Interviewer: What is the target?

Designer: It is a bacterial DUF1036 domain-containing protein, possibly just one domain of it, and the binder is a nanobody of 117 residues. Every structure and outcome here is computed, with binding judged by scoring predicted complexes rather than by measurement.

Interviewer: The target sequence is: MSLRFKNGYPSTIWTMIEWYHPGCPDGGDWEKAGWWKIDPGGSAIVYGDDLEDVNRYWYFYAQAADGAYWAGPYDEIVPYIAFDWCSNTANSNSFEIGMRELDINDNDDYTLTFVP

The starting nanobody is: DVQLVESGGGVVQPGGSLRLSCVASGYTFGIADMGWYRQAPGKEREKVAHIYGGGRTNYADSAKGRFTISRDESKNTVYLQMNSLRPEDTAAYYCRARVLLSDDDYWGQGTLVTVSS

Folding the sequences together gives this model.
């Protein structure tokens, strides 16, 4: 079972995800990871286990090469480089984004397709 | 490698306006943020304005209320609209970009803005 991000947008996208991880070893109760670079028509598995066992609500951000973005009101700090961090982790080379909520309901397997 | 080309600099009278443009081109298009910096003679380079992915902006105190950074969603182009220009705004203005999955800074060659009668 997995969470898949699929690029249905005509430009390359870069994506990140944040999920519930209570007692995350380096601080906080969430884990954040990125960046997946996904070319048009491509996809990536961003989480490789049963989704319902984690949480109903997941959080993501994506931006496209042409300047489009998929963002929301959930503030987070992320680095420019690839990362897999607990939510309270940051370094001096980080920036703030707004994430969007994804409701997977009771699914253990989900595909989010990025469209115009 | 990202290439940045600034344009729109020139000479303007106090109280005037200019619009700077920065066009990003090259290999990568995963631009995380773009911004404007300036350097006046004898001074250190300073931030003017940034625009991030997701559309969030940040301004230096000296720019707030007078300058507006914006992005053309159909192009990798960032603008700095400068209004109510003052002699102390005279500087070389540089575009900067940071990209995802890289620790490199990318800088343009600069465009000169002179505010004088």
């Amino acid at each position: 079972m997995s969470l898949r991000f699929k690029n249905g947008y005509p430009s390359t996208i870069w994506t990140m995800i944040e999920w519930y991880h209570p007692g995350c070893p380096d601080g906080g109760d969430w884990e954040k990871a990125g960046w997946w670079k996904i070319d048009p028509g491509g996809s990536a598995i961003v989480y490789g286990d049963d989704l319902e066992d984690v949480n109903r609500y997941w959080y993501f951000y994506a931006q496209a090469a042409d300047g489009a973005y998929w963002a929301g009101p959930y503030d987070e700090i992320v680095p420019y480089i690839a990362f897999d961090w607990c939510s309270n982790t940051a370094n001096s080379n980080s920036f703030e984004i707004g994430m969007r909520e994804l409701d997977i309901n009771d699914n253990d397997d989900y595909t989010l397709t990025f469209v115009p | 490698d990202v290439q940045l080309v600034e344009s729109g600099g020139g000479v303007v009278q106090p109280g005037g306006s200019l619009r700077l443009s920065c066009v990003a081109s090259g290999y990568t298009f995963g631009i995380a943020d773009m911004g404007w910096y300036r350097q006046a003679p004898g001074k250190e380079r300073e931030k003017v304005a940034h625009i991030y992915g997701g559309g969030r902006t940040n301004y230096a105190d000296s720019a707030k209320g007078r300058f507006t950074i914006s992005r053309d969603e159909s192009k990798n182009t960032v603008y700095l609209q400068m209004n109510s220009l003052r002699p102390e705004d005279t500087a070389a203005y540089y575009c900067r970009a940071r990209v995802l999955l890289s620790d490199d800074d990318y800088w343009g060659q600069g465009t000169l803005v002179t505010v004088s009668s």

Where is the site?

Designer: It spans several target strands and nearby loops. It is rich in aromatics, including Trp14, Trp35, Tyr61, Tyr80 and Phe95, alongside polar Gln63 and acidic Asp75 and Glu96. Numbering runs sequentially along each chain, without an antibody scheme. Each step is compared with the reference, the best design so far.

Interviewer: What does R98L in CDR3 do?

Designer: Computed binding goes down. The binder's Arg98 lies against the target's Tyr80 and hydrogen bonds to Asn93. Leucine cannot make that bond, which may be the cost, though the variant has no reliable pose to check.

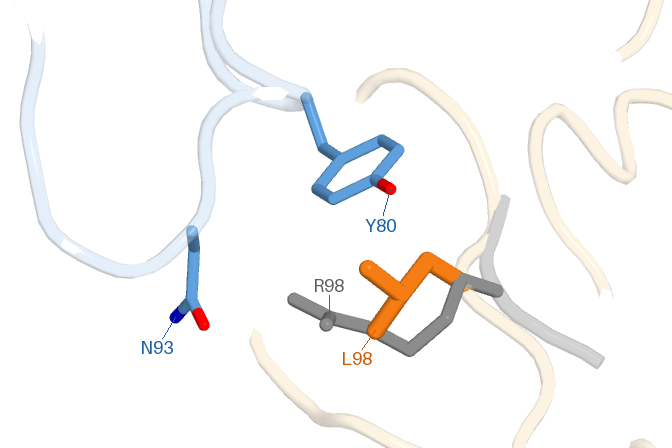
R98L near the target's Tyr80 and Asn93, with the old side chain gray, the new one orange and target residues blue. These views use one predicted model apiece and draw its polar contacts as dashes; the text follows the consensus of the predictions, so the two can differ.

Interviewer: And G53I, in CDR2?

Designer: Predicted binding is about the same. Gly53 grazes the target's Tyr61 and Gln63, whereas isoleucine packs against Gln63, Tyr80 and Phe95, and the pose shifts. In CDR1, Thr28 gains contact with the target's Ala65, and Gly30 gains backbone hydrogen bonds to Gln63 and Ala65. But Ile31 loses its bond to Gln63, and Ala32 leaves Tyr80 and Phe95. The gains and losses seem to cancel, and the start remains the reference.

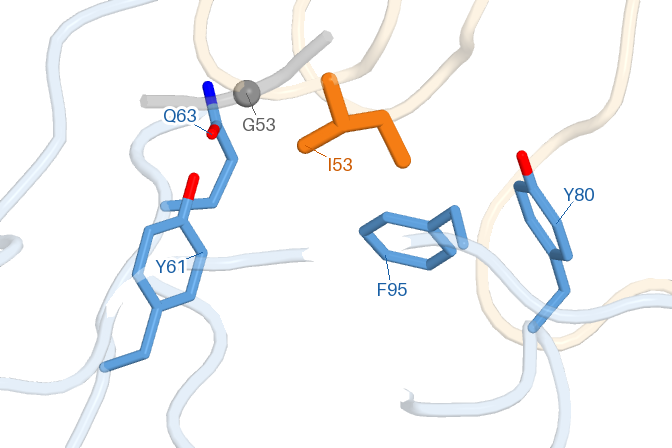
G53I with the target's Tyr61, Gln63, Tyr80 and Phe95.

Interviewer: How does G30W in CDR1 fare?

Designer: It underperforms badly in silico. Gly30 only brushes the target's Trp14 and Gln63, and with tryptophan the complex cannot be modelled with confidence. The loop may lack room for the ring, or need a backbone shape that glycine allows.

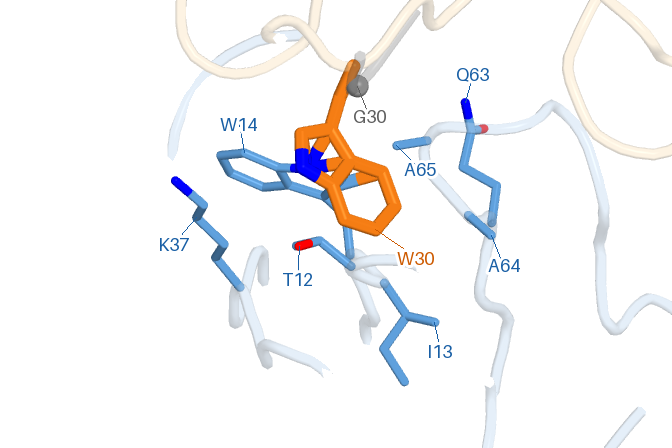
G30W among the target's Trp14, Lys37, Gln63 and Ala65.

Interviewer: What about F29V, next door?

Designer: It is level with the reference by the score, and is not kept. Phe29 rests on the target's Ala65, while valine just skims Trp14. The ring's contact appears dispensable.

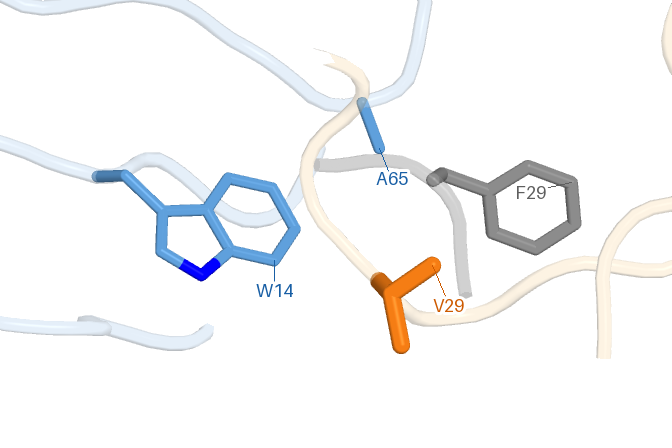
F29V beside the target's Trp14 and Ala65.

Interviewer: What happens with G30Y and L100Y together?

Designer: Predicted binding is far weaker. Leu100, in CDR3, nestles among the target's Trp14, Trp35, Gln63, Tyr80 and Phe95, and Gly30 lies close to Trp14 and Gln63. Either tyrosine could crowd that area, but no dependable pose emerges, and the two effects cannot be separated.

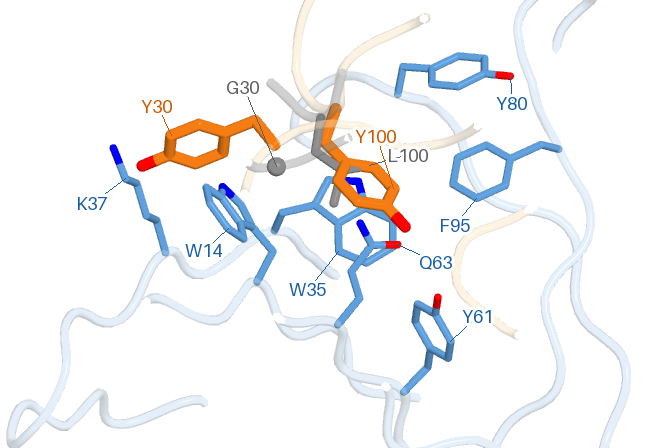
G30Y and L100Y laid onto the earlier design's pose, near the target's Trp14, Trp35, Gln63, Tyr80 and Phe95.

Interviewer: And Y52W in CDR2?

Designer: Computed binding holds steady, so the reference stands. Tyrosine and tryptophan both lean on the target's Phe95, and the larger ring finds no new partner.

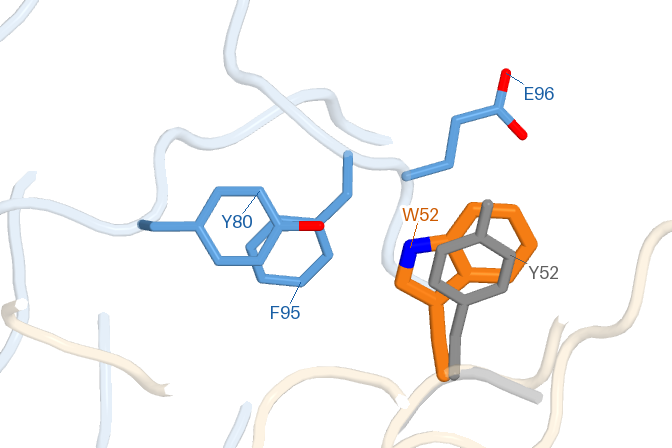
Y52W with the target's Tyr80, Phe95 and Glu96.

Interviewer: The next step pairs I31H with R98N.

Designer: That is predicted to impair binding severely. In the reference, Ile31's backbone bonds to the target's Gln63, and Arg98 reaches Tyr80 and Asn93. Asparagine may be too short for that reach, and histidine may unsettle CDR1. The pose is uncertain, and neither mutation can be singled out.

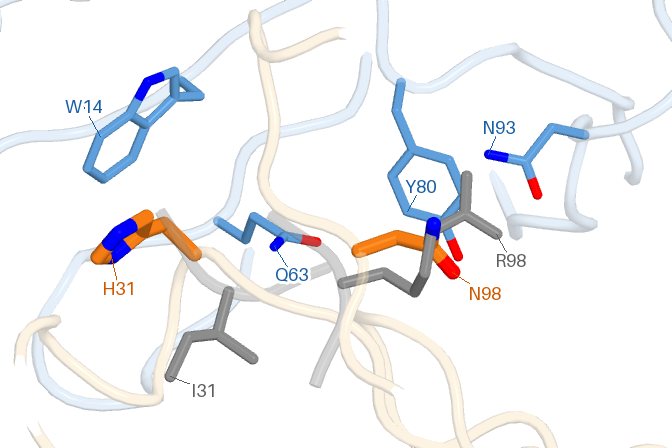
I31H and R98N with the target's Trp14, Gln63, Tyr80 and Asn93.

Interviewer: What does R56A in CDR2 do?

Designer: Computed binding drops sharply. Arg56 forms salt bridges with the target's Asp75 and Glu96 and lies against Ile97. Alanine has neither the charge nor the length, and the model no longer docks convincingly. I infer that this acidic patch is a main anchor.

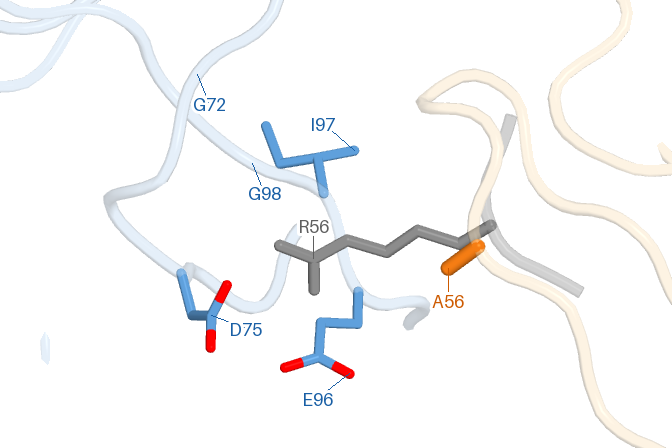
R56A facing the target's Asp75, Glu96 and Ile97.

Interviewer: And L101K in CDR3?

Designer: It is far inferior by the score. Leu101 packs against the target's Trp35 and Ala82, and its backbone hydrogen bonds with that of Tyr80. The lysine variant has no trustworthy pose. A charge is probably a poor fit for that nonpolar surface, since burying it means stripping away water.

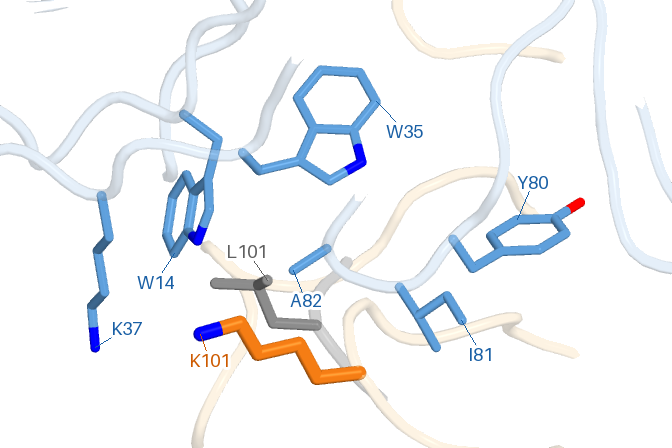
L101K laid onto the earlier design's pose, near the target's Trp35, Tyr80 and Ala82.

Interviewer: How do Y52R and G54R fare together?

Designer: They underperform by a wide margin in silico. Tyr52 covers the target's Phe95, and Gly54's backbone bonds to Tyr61. With two long, charged side chains there, the placement becomes unreliable. Extra positive charge near the acidic patch is apparently no help in itself, though either mutation could be responsible.

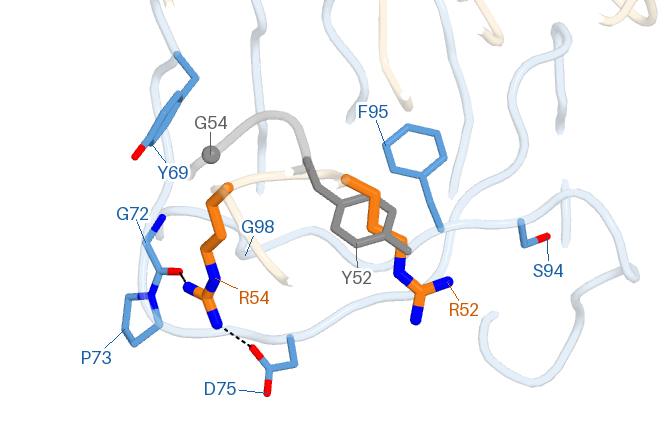
Y52R and G54R near the target's Tyr69, Asp75 and Phe95.

Interviewer: What about F29G?

Designer: Computed binding goes up, and this becomes the reference. The ring's packing on the target's Ala65 gives way to faint contact with Trp14, Ala64 and Ala65, so contacts do not explain the gain. Since valine made no difference, glycine's backbone freedom may be what helps CDR1 settle.

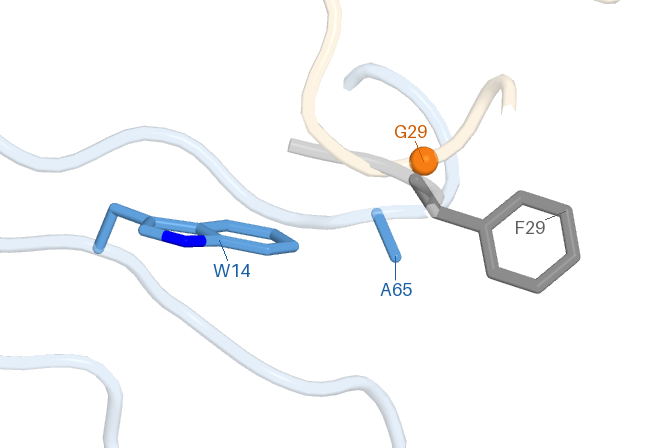
F29G beside the target's Trp14 and Ala65.

Interviewer: On that reference, what does I31R do?

Designer: Predicted binding is much weaker, with no well-defined pose. Ile31 bonds to the target's Gln63 through its backbone, which arginine could do too. Perhaps the isoleucine side chain holds the loop in the shape that bond needs.

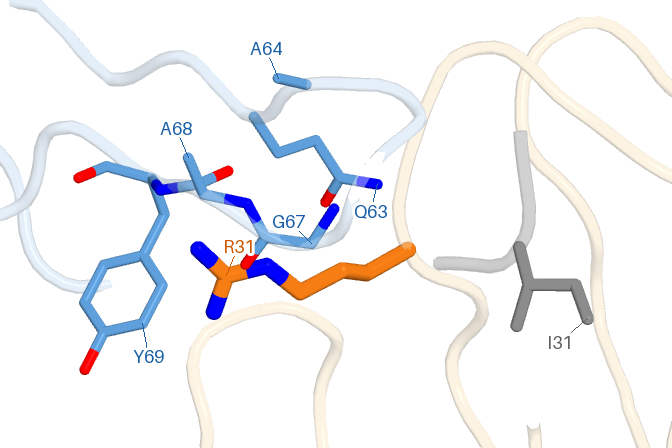
I31R laid onto the earlier design's pose, near the target's Gln63, Gly67 and Tyr69.

Interviewer: And G54A?

Designer: It performs about equally in silico and is not carried forward. The backbone bond to the target's Tyr61 is replaced by packing on Tyr69, while the binder's framework residue Lys75 gains a hydrogen bond to the backbone of the target's Gly67. It looks like an even trade.

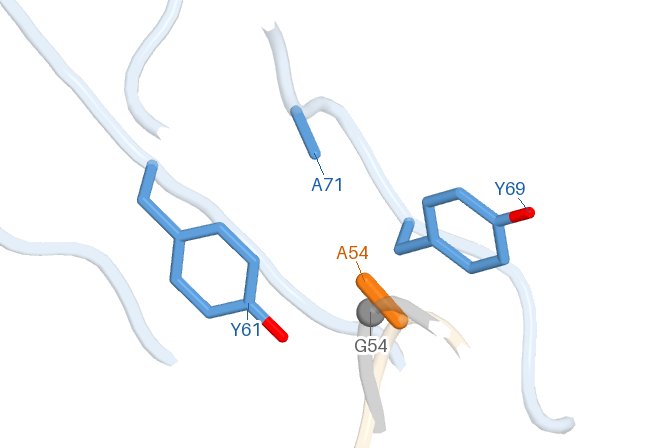
G54A with the target's Tyr61, Tyr69 and Ala71.

Interviewer: What about G54N combined with L100V?

Designer: The pair is predicted to impair binding greatly, and no credible pose remains. Asparagine could disturb the backbone bond from position 54 to the target's Tyr61. Valine, shorter than leucine, could underfill the space among Trp14, Trp35, Gln63 and Phe95. This step cannot tell those explanations apart.

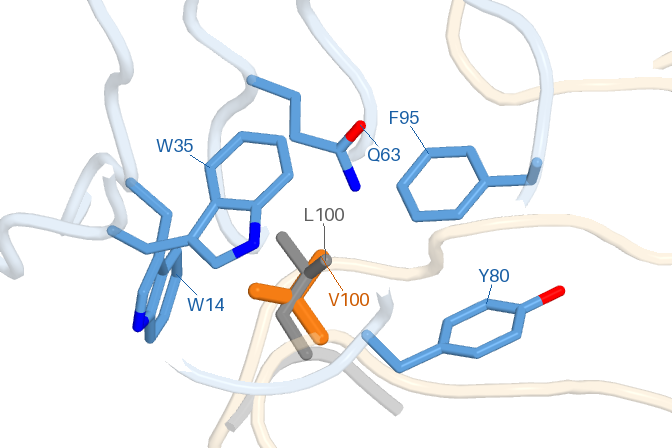
L100V among the target's Trp14, Trp35, Gln63, Tyr80 and Phe95.

Interviewer: G53I comes up again, now with F29G present. What happens?

Designer: Predicted binding is stronger, and the mutation joins the reference. Glycine's glancing contacts with the target's Gln63, Gly67 and Tyr69 become real packing with isoleucine. The binder's Arg56 adds packing on Glu96 and Leu100 on Tyr80, although Ala32 loses Phe95. This time Ile31 keeps its bond to Gln63. The only difference from the earlier attempt is F29G, so the altered CDR1 probably lets isoleucine fit without that sacrifice.

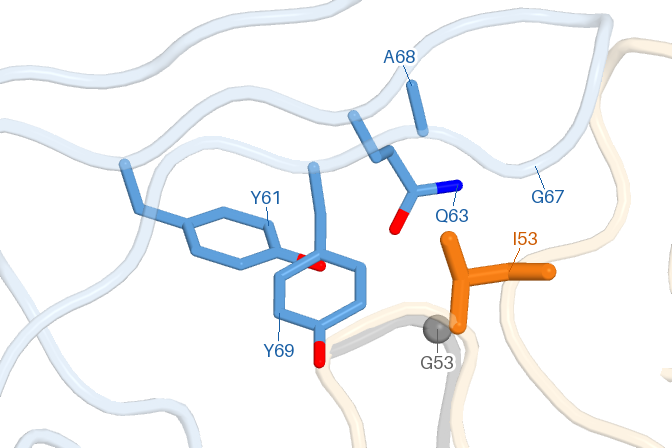
G53I with the target's Tyr61, Gln63, Gly67 and Tyr69.

Interviewer: How do Y27D in CDR1 and Y52V in CDR2 fare together?

Designer: The pair is superior by the score, and both mutations are kept. Tyr27 hydrogen bonds to the target's Lys37, whereas aspartate makes no lasting contact. Valine at 52 still meets Phe95, so that contact needs no ring. The binder's Ala32 regains Phe95 and its Lys75 settles against Gly67, while the packing of Arg56 on Glu96 and Leu100 on Tyr80 disappears. These exchanges do not clearly explain the gain, and neither mutation can take the credit alone.

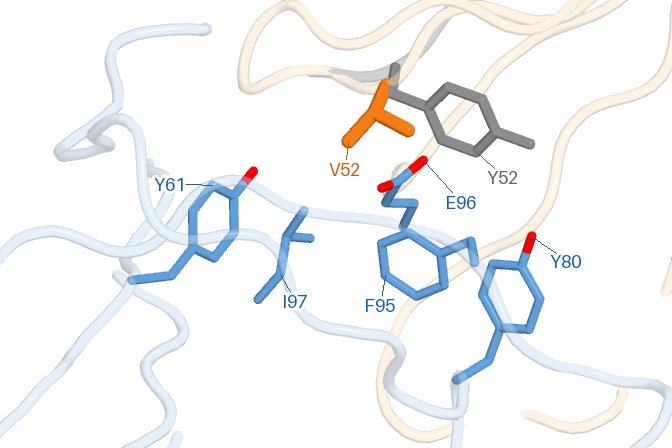
Y52V with the target's Tyr61, Tyr80 and Phe95.

Interviewer: And G30L with L100I?

Designer: Computed binding goes down steeply, despite some new contacts. Leu30 presses on the target's Trp14 and Gln63, which glycine hardly reaches. Ile100 keeps Trp14, Trp35 and Phe95 but exchanges Gln63 for Tyr80. The binder's Ile53 picks up Phe95, and Arg56 trades packing on Ile97 for Glu96. Meanwhile, the backbone bonds from Ile31 to Gln63 and from Gly54 to Tyr61 both vanish. Bulk at 30 may pry the loops away, consistent with G30W, but L100I could contribute too.

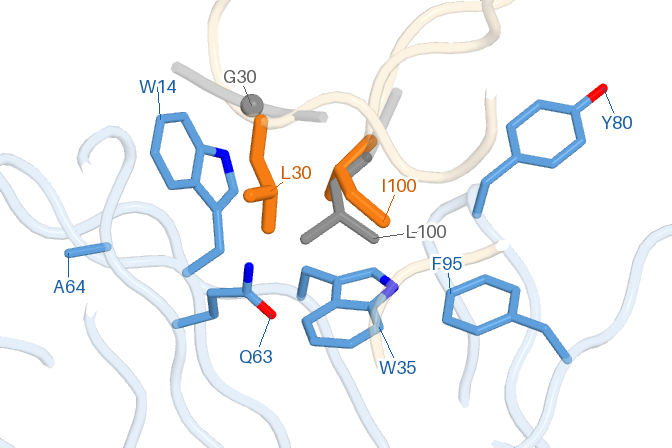
G30L and L100I near the target's Trp14, Trp35, Gln63, Tyr80 and Phe95.

Interviewer: What does G54Y do?

Designer: It underperforms in silico, so the reference is unchanged. Tyrosine packs against the target's Tyr61, Tyr69, Ala71 and Ile97 and hydrogen bonds to the backbone of Gly98. However, the backbone bond to Tyr61 is gone, and Arg56 loses Ile97. Alanine gave up that same bond at no net cost, so the likelier trouble is the ring intruding on Arg56's space.

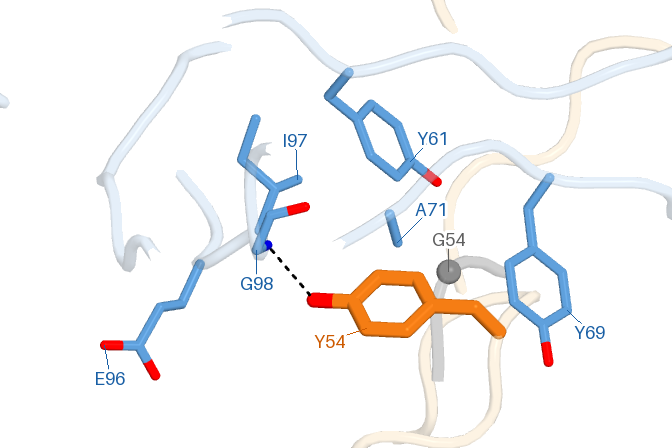
G54Y among the target's Tyr61, Tyr69, Ala71, Ile97 and Gly98.

Interviewer: Which design is best overall?

Designer: The one carrying Y27D, F29G, Y52V and G53I. Its predicted binding is far stronger than that of the start, and its interface is modelled with confidence.

Its sequence is: DVQLVESGGGVVQPGGSLRLSCVASGDTGGIADMGWYRQAPGKEREKVAHIVIGGRTNYADSAKGRFTISRDESKNTVYLQMNSLRPEDTAAYYCRARVLLSDDDYWGQGTLVTVSS

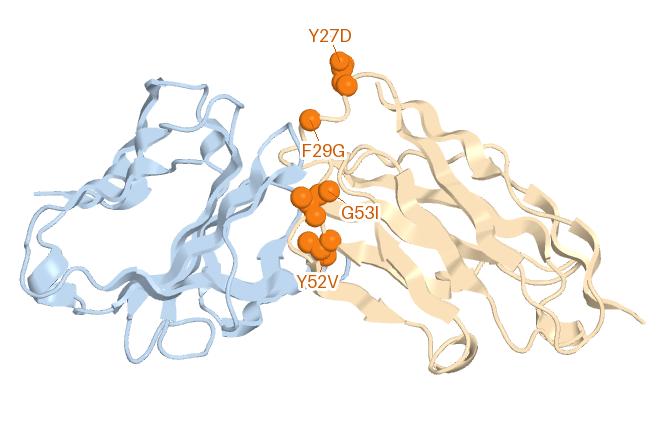
The whole final complex, with the target pale blue, the binder pale orange and side chains that differ from the start as orange spheres.

Interviewer: So what does this target want from a binder?

Designer: The predictions favor arginine at binder position 56, for the target's Asp75 and Glu96, and at 98, for Tyr80 and Asn93. They favor leucines at 100 and 101 against the Trp14 and Trp35 surface, although Leu100 is only ever changed alongside another residue. Ala32 and Asp33 also meet the target's Tyr80, but no step tests them.

In CDR1, they favor glycine at 29 and 30 and isoleucine at 31, whose backbone bonds to Gln63. In CDR2, they favor a hydrophobic side chain at 52 against Phe95, isoleucine at 53 once Gly29 is present, and glycine or alanine at 54.

They argue against bulk at 30 or 54, positive charge at 31 or 101, and removing either arginine. Extra packing is not enough in these models when it costs the backbone hydrogen bonds or crowds an existing anchor.